# Reshaping a minibinder for YjbR

The target was the YjbR protein from Pseudonocardiaceae.

Target sequence: MNEITNGLQALVARDFQFAHPRDADGGLVAVVGIRVHRGVFDIVQLFSEHEADAARIPGDEPDVLFPSKVLWRTTGPAHEVIAELLALSEPAPDLGAQPTGCWLPTHAGRSTWLAATA

Starting binder sequence: SAEAVALALFEALYSEEERERIERAYRRAARRYGVSRVSVDDLVSLLRKNGRRLSPEEAEERIERHFRRLAQ

Modelled complex:
């Protein structure tokens, strides 16, 4: 668990924001972290200590959880996925659309707004 | 479990002293308003606004407001 806590601290320091999507019974599905930055979304979904996904997707994707285009993706244990996400280079300066944030579904048709960082 | 990751996030967001302060505020409010269940993921969910952590002072106010609303 310390590896995961350390990784999460690093994500927080990198301006990742977090939400807790729940299923219909109110059960916690995952801890989801998103950084909205420089024309991309960097997203990590942590389903357990042993099962996680991370991706970088274009900032024009309408659904960050089910993107049609993916720039980078990895899966695996949480600590490895977080480490790979932190190791990504900053995207090239974006000459296109700059999203102001994204909606993340949380439960029962509700969403939370995760605003872009400066 | 997803709950274990949520605990790790709480530990990543707050110092031990801040966590103890927040946990005390949660127990106080739960007792005052008659809510007996306390879970880590419920607590952690209350402590953010639009994905950003609240200060411990803001967290205390949010917790009190949350339980007051549940009691209505």
């Amino acid at each position: 668990m310390n590896e995961i806590t350390n990784g999460l601290q690093a994500l927080v320091a990198r301006d990742f924001q977090f939400a807790h999507p729940r299923d219909a019974d109110g059960g916690l599905v995952a801890v989801v972290g998103i950084r909205v930055h420089r024309g991309v979304f960097d997203i990590v979904q942590l389903f357990s200590e042993h099962e996680a996904d991370a991706a970088r997707i274009p900032g024009d994707e309408p659904d960050v959880l089910f993107p049609s285009k993916v720039l980078w993706r990895t899966t695996g244990p949480a600590h490895e996925v977080i480490a790979e996400l932190l190791a990504l280079s900053e995207p090239a300066p974006d000459l296109g659309a700059q999203p102001t944030g994204c909606w993340l579904p949380t439960h029962a048709g509700r969403s939370t707004w995760l605003a872009a960082t400066a | 479990s997803a709950e274990a990751v949520a605990l790790a996030l709480f530990e990543a967001l707050y110092s031990e002293e801040e966590r103890e302060r927040i946990e005390r505020a949660y127990r106080r409010a739960a007792r005052r308003y008659g809510v007996s269940r306390v879970s880590v993921d419920d607590l952690v969910s209350l402590l953010r606004k639009n994905g950003r952590r609240l200060s411990p002072e803001e967290a205390e106010e949010r917790i009190e407001r949350h339980f007051r609303r549940l009691a209505q």

Nothing here was measured experimentally; all structures and binding effects are computational predictions.

## The His20 and Arg22 patch and the first helix

Round 1 gave the binder threonine in place of Ser45 and glutamate in place of Arg48. Predicted affinity was about the same, so the starting design remained the current lead. On the binder's third helix, threonine gained a hydrogen bond to target Arg22. In the following loop, glutamate still bonded to target His20 but lost arginine's packing and hydrogen bond with target Phe18. Gain and loss may have cancelled.

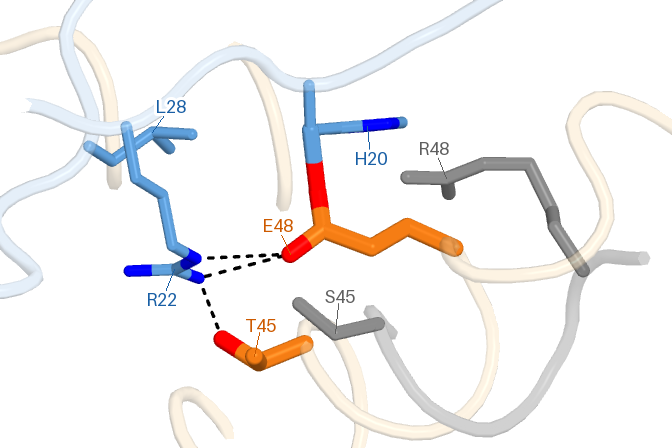
Glutamate in place of Arg48 and threonine in place of Ser45, with the old binder laid onto the new pose: old side chains gray, new ones orange, and target His20, Arg22 and Leu28 blue. Dashes in these pictures mark polar contacts in a single prediction; the text goes by what most predictions agree on, which may be fewer bonds.

Round 2 tried isoleucine in place of Val5 and glutamate in place of Asp42. The calculation had no clear preference, and neither was kept. On the first helix, isoleucine retained valine's contacts with target Val31, Leu46 and Ser48 and also reached Ile4 and Glu49. Glutamate, however, gave up a salt bridge to target Arg22, perhaps offsetting the extra packing.

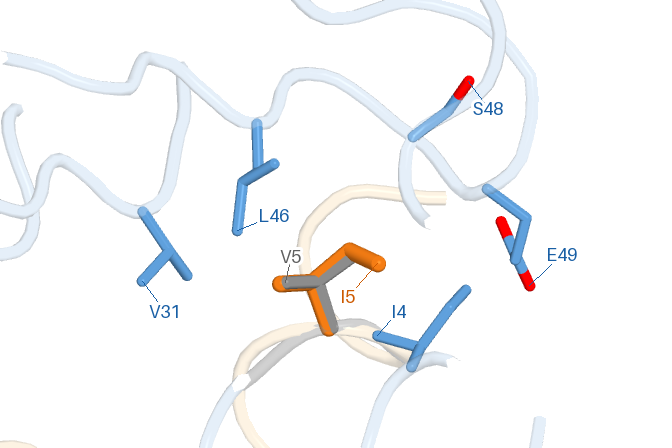
Isoleucine in place of Val5, among target Ile4, Val31, Leu46, Ser48 and Glu49.

Round 3 combined methionine in place of Ser1, phenylalanine in place of Val5 and threonine in place of Arg52. The set was strongly disfavored by the calculation, and no reliable pose emerged. Ser1 had made a backbone hydrogen bond with target Glu49, while Arg52 had only grazed the target. An aromatic ring may have overfilled valine's site, although its effect was not isolated.

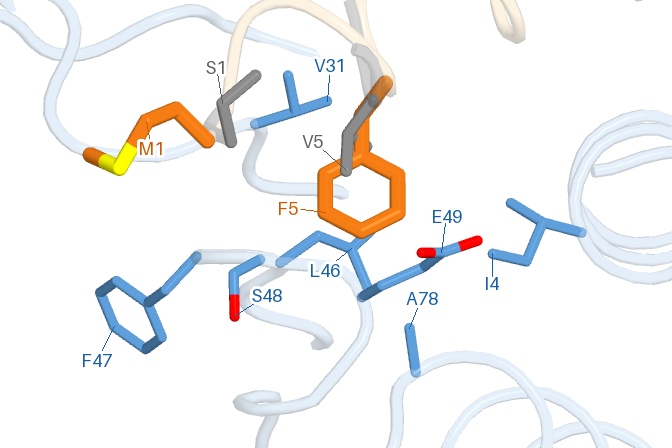
Phenylalanine in place of Val5 and methionine in place of Ser1, near target Val31, Leu46 and Glu49.

In round 4, threonine in place of Ala12 and arginine in place of Ser45 lowered predicted affinity. Threonine lay against target Leu8 and Gln9, as alanine had. Arginine brought its positive charge up to target Arg22, and binder Arg48 lost its hydrogen bond to target His20. Repulsion was a plausible cause.

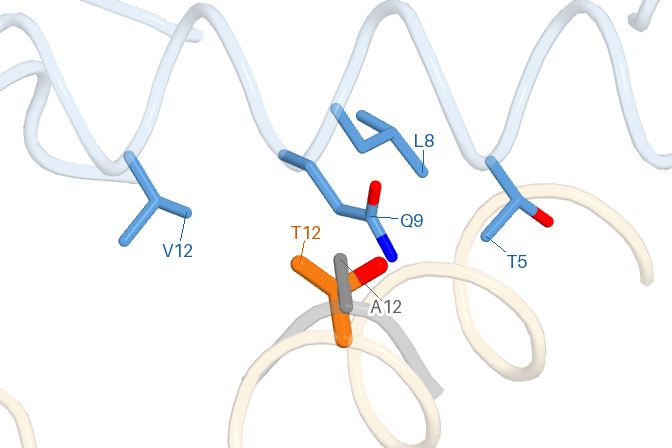
Threonine in place of Ala12, beside target Leu8 and Gln9.

Round 5 put histidine in place of Val44 and asparagine in place of Arg48. Predicted affinity hardly moved, and the current lead stood. Histidine only brushed target His20, where valine had rested. Asparagine touched target Phe18 and His20 without arginine's hydrogen bonds, suggesting that those bonds were dispensable.

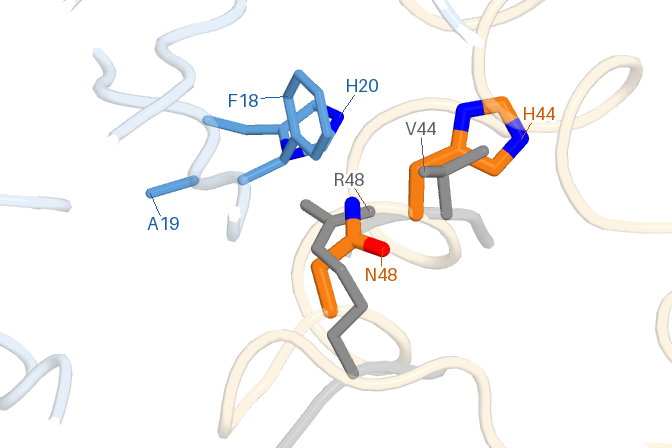
Asparagine in place of Arg48 and histidine in place of Val44, with target Phe18, Ala19 and His20.

Round 6 brought glycine in place of Ala2, glutamate in place of Ala12 and arginine in place of Asn50. Together they were predicted to destabilize the complex severely, and the binder could not be placed with confidence. Ala2 had touched target Leu28 and paired backbones with target Phe47, whereas Asn50 had been peripheral. Flexible glycine might have loosened that pairing, or glutamate's charge might have been unwelcome beside target Leu8.

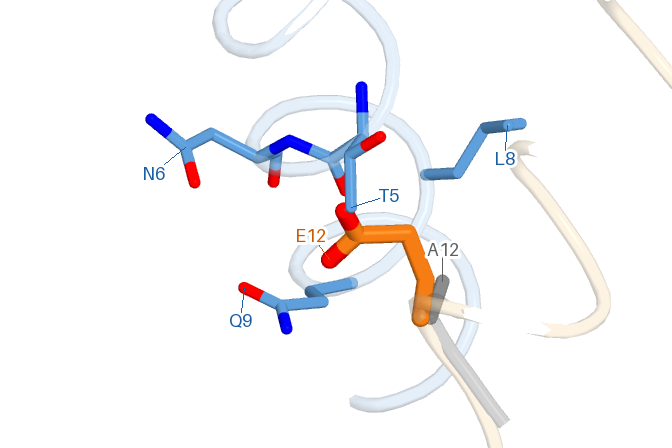
Glutamate in place of Ala12, laid onto the earlier design's pose, near target Leu8 and Gln9.

Round 7 used asparagine in place of Ala12, glutamate in place of Asp41 and leucine in place of Arg52. Predicted affinity was far lower, with no trustworthy pose to inspect. Asp41 had formed a salt bridge with target Arg22 while touching target Leu28. A longer acid might not have managed both, but either of the other replacements could have been responsible.

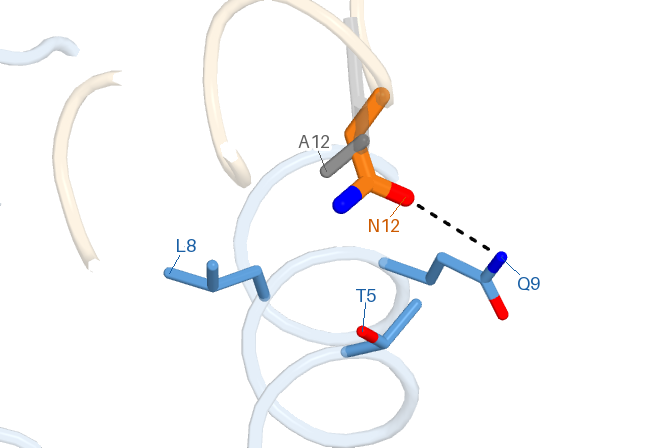
Asparagine in place of Ala12, near target Thr5, Leu8 and Gln9.

## The Val31 and Leu46 site and the strand at Phe18

Round 8 paired isoleucine in place of Val5 with leucine in place of Arg48. The pair was predicted to stabilize the complex, and this design became the current lead. Isoleucine again extended the packing to target Ile4 and Glu49. Leucine gave up arginine's hydrogen bonds and lay against the rings of target Phe18 and His20. Both plausibly buried more nonpolar surface, though neither was tested alone.

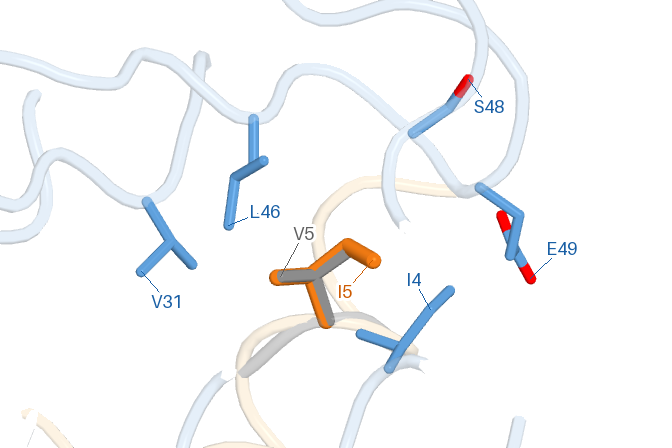
Isoleucine in place of Val5, with target Ile4, Val31, Leu46, Ser48 and Glu49.

Round 9, with alanine in place of Glu11 and isoleucine in place of Val40, was disfavored by the calculation. Position 11 only skimmed the target before and after, and position 40 made no lasting contact. The cost seemed indirect: the first helix gained some packing, but binder Leu48 and Gly51 lost their hold on target Phe18, and binder Asp41 lost its backbone hydrogen bond with target Arg22.

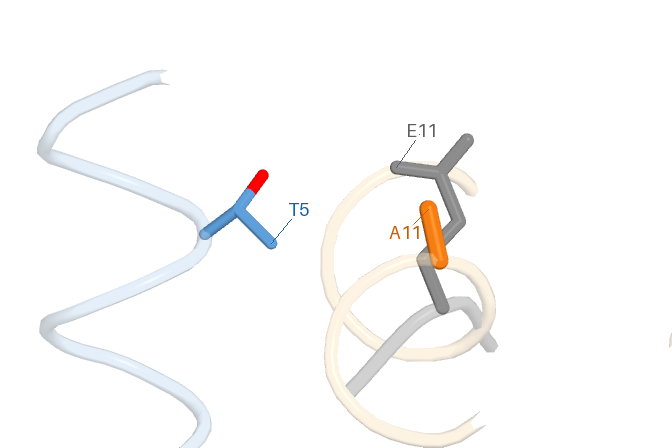
Alanine in place of Glu11, near target Thr5.

Round 10 introduced glutamate in place of Asp42, aspartate in place of Asn50 and proline in place of Ser55. Predicted affinity was higher, and all three entered the current lead. Loop position 50, previously marginal, gained a backbone hydrogen bond with target Gln17, and binder Ser45 gained a hydrogen bond to target His20. These may have outweighed the salt bridge to target Arg22 lost at position 42. Proline had no stable contact, though it could have stiffened the loop.

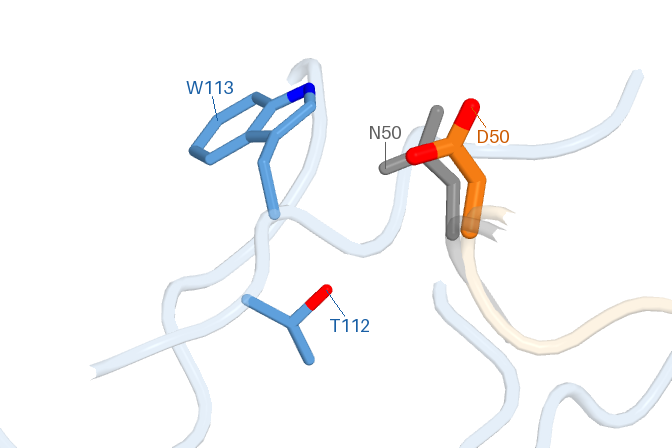
Aspartate in place of Asn50, near target Thr112 and Trp113.

Round 11 tried leucine in place of Ile5 and proline in place of Leu54. The calculation strongly disfavored the pair. Leucine, which branches farther from the backbone than isoleucine, lost touch with target Val31 and Glu49. Despite a new backbone hydrogen bond from binder Lys49 to target Thr112, those to target Phe47 and Gln17 disappeared. Position 54 stayed off the interface, but proline could have distorted the loop.

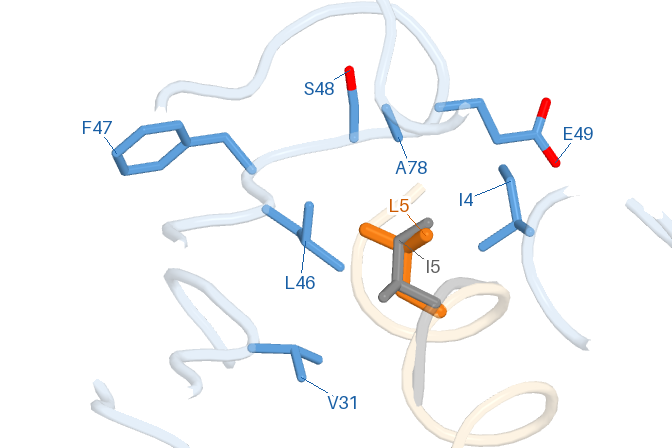
Leucine in place of Ile5, among target Ile4, Val31, Leu46 and Phe47.

## The target's N-terminal helix and its surroundings

In round 12, methionine in place of Ala8 and lysine in place of Arg52 left predicted affinity essentially unchanged, and neither was retained. Position 8 traded contact with target Thr5 for Ile4. Lysine stayed against target Gln17 and added a salt bridge to target Asp15. Such bridges often contribute little when water competes for the charges.

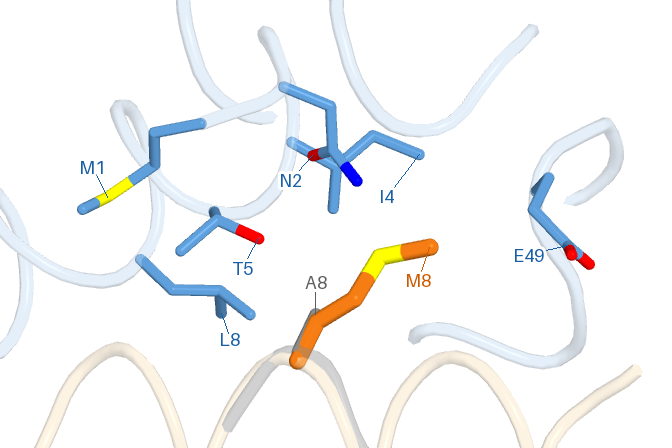
Methionine in place of Ala8, near target Met1, Ile4 and Thr5.

Round 13 put glutamate in place of Leu7 and leucine in place of Ile22. The calculation favored this design, making it the current lead. Neither position, on the first and second helices respectively, had a persistent target contact before or after, so their contacts did not explain the gain. An effect on the binder's own fold was one possibility.

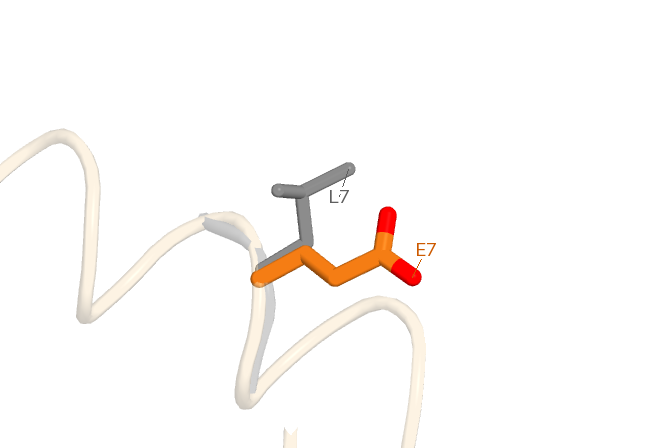
Glutamate in place of Leu7, with no target residue close enough to be drawn.

Round 14 combined leucine in place of Ser1, alanine in place of Ile5 and tyrosine in place of Leu48. Predicted affinity fell sharply, and the pose became uncertain. Alanine was probably too short to span target Ile4, Val31 and Leu46 as isoleucine had. The other replacements might also have disturbed the contacts with target Glu49 and Phe18.

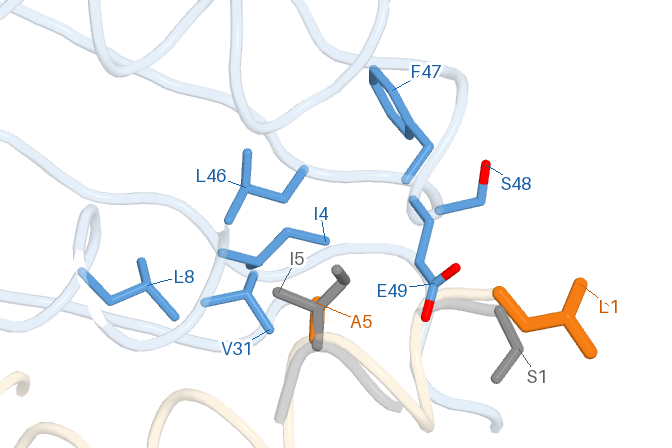
Alanine in place of Ile5 and leucine in place of Ser1, near target Ile4, Val31, Leu46 and Glu49.

Round 15 brought lysine in place of Ser1 and tyrosine in place of both Ala8 and Ala12. These were predicted to destabilize the complex greatly, and no dependable pose was found. In the current lead, Ala8 sat against target Met1, and Ala12 against target Leu8 and Gln9. Alanines let helices approach closely, and two large rings may have held them apart.

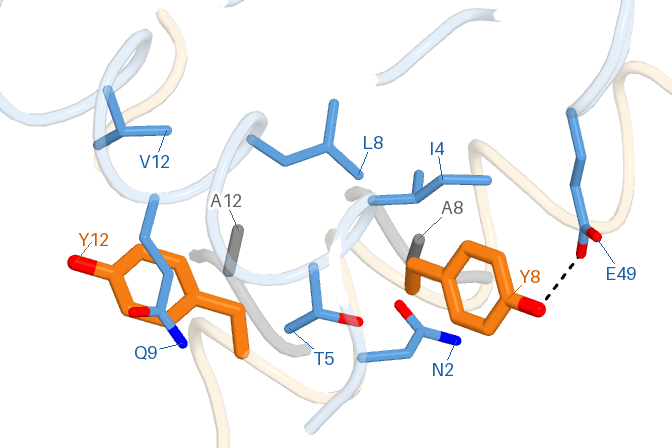
Tyrosine in place of Ala8 and Ala12, near target Ile4, Thr5, Leu8 and Gln9.

Round 16 put tyrosine in place of each of Ile5, Asp41 and Gly51. The calculation heavily disfavored the set and gave no credible pose. The old residues had supplied packing around target Val31, the salt bridge to target Arg22 and backbone pairing with target Phe18, respectively. A bulky, uncharged ring could have upset any of them.

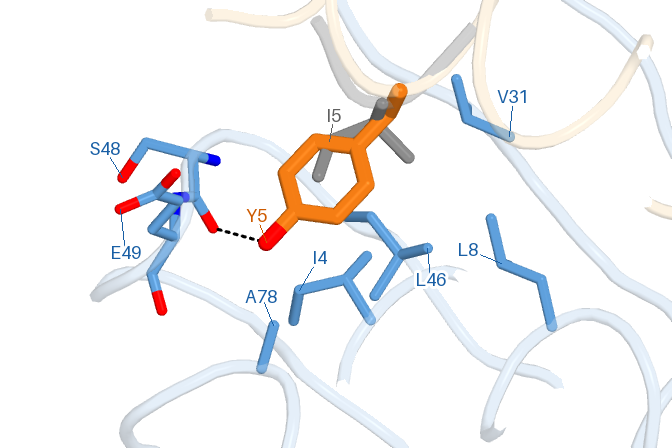
Tyrosine in place of Ile5, among target Ile4, Val31 and Leu46.

In round 17, leucine in place of Ala8 and methionine in place of Ala12 gave a much lower predicted affinity. Both kept their old partners and reached further, to target Ile4 and Val12 respectively. But binder Ile5 and Leu13 lost those very contacts, and binder Glu11 lost a hydrogen bond to target Thr5. The larger side chains seemed to displace their neighbors.

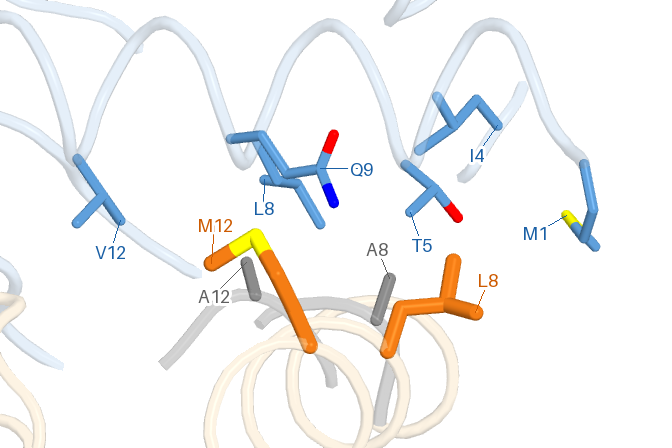
Methionine in place of Ala12 and leucine in place of Ala8, with target Met1, Ile4, Leu8 and Val12.

## Around target Glu49 and Arg22

Round 18 tried glutamate in place of Ala4 and proline in place of Leu46. The pair was predicted to destabilize the complex. Where alanine had scarcely met the target, glutamate set a negative charge near target Glu49. Proline made no stable contact but may have bent the third helix, since neighboring Ser45 lost its hydrogen bond to target His20. The bond from binder Glu11 to target Thr5 also went.

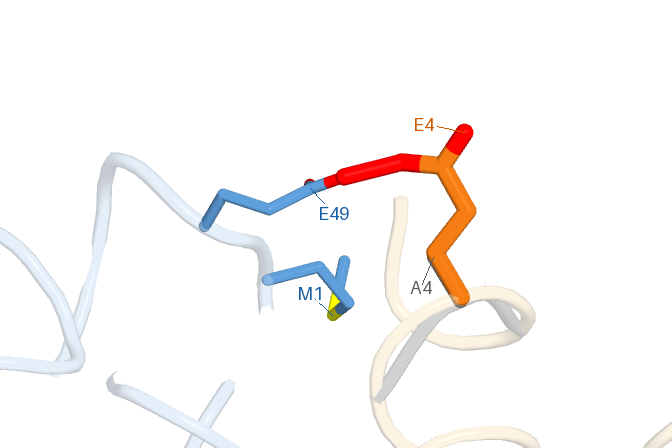
Glutamate in place of Ala4, near target Met1 and Glu49.

Round 19 used leucine in place of Ile5, aspartate in place of Glu42 and valine in place of Ser45. Predicted affinity was far lower. Aspartate regained its salt bridge to target Arg22, but binder Asp41 lost its own, and valine had no hydroxyl to bond with target His20 and Arg22. Leucine still packed broadly, yet binder Ala2 lost its backbone pairing with target Phe47, as in round 11. That repetition hinted that leucine shifted the start of the helix.

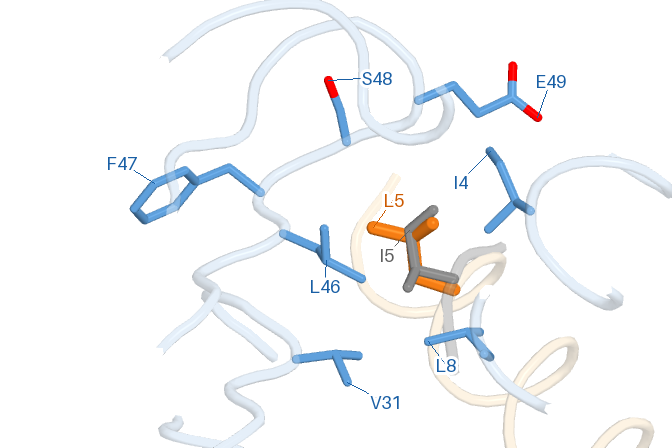
Leucine in place of Ile5, with target Ile4, Val31, Leu46, Phe47 and Ser48.

## The whole interface

The best design came from round 13, with a confidently modelled interface and a predicted affinity far higher than at the start. It carried Ile5 and Leu48 from round 8, Glu42, Asp50 and Pro55 from round 10, and Glu7 and Leu22 from round 13.

Final binder sequence: SAEAIAEALFEALYSEEERERLERAYRRAARRYGVSRVSVDELVSLLLKDGRRLPPEEAEERIERHFRRLAQ

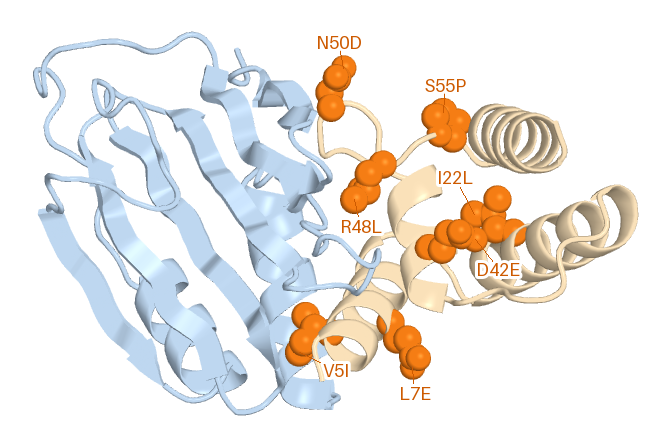
The final complex, with the target pale blue, the binder pale orange and side chains that differ from the start as orange spheres.

So what did this target want? Replacements always came in groups, so preferences at single positions remained inferences. On the binder's first helix, the predictions favored isoleucine at position 5, against target Ile4, Val31 and Leu46. Valine was workable, while designs with alanine, leucine or an aromatic there fared far worse. They favored small alanines at positions 8 and 12, flanked by nonpolar Leu9 and Leu13 on target Phe18 and Val12, and they favored keeping the backbone bonds of Ser1 and Ala2 to target Glu49 and Phe47.

On the third helix and its loop, the predictions favored aspartate at position 41 facing target Arg22, and a small hydroxyl side chain at 45 for target His20 and Arg22. Leucine at 48 and glycine at 51 held target Phe18, while binder Asp50 and Arg52 engaged target Gln17 and Asp15.

The predictions argued against bulk at positions 8 and 12, like charges beside target Arg22 or Glu49, and proline within the third helix. Above all, they favored added packing that left the backbone pairings with target Phe47 and Phe18 intact.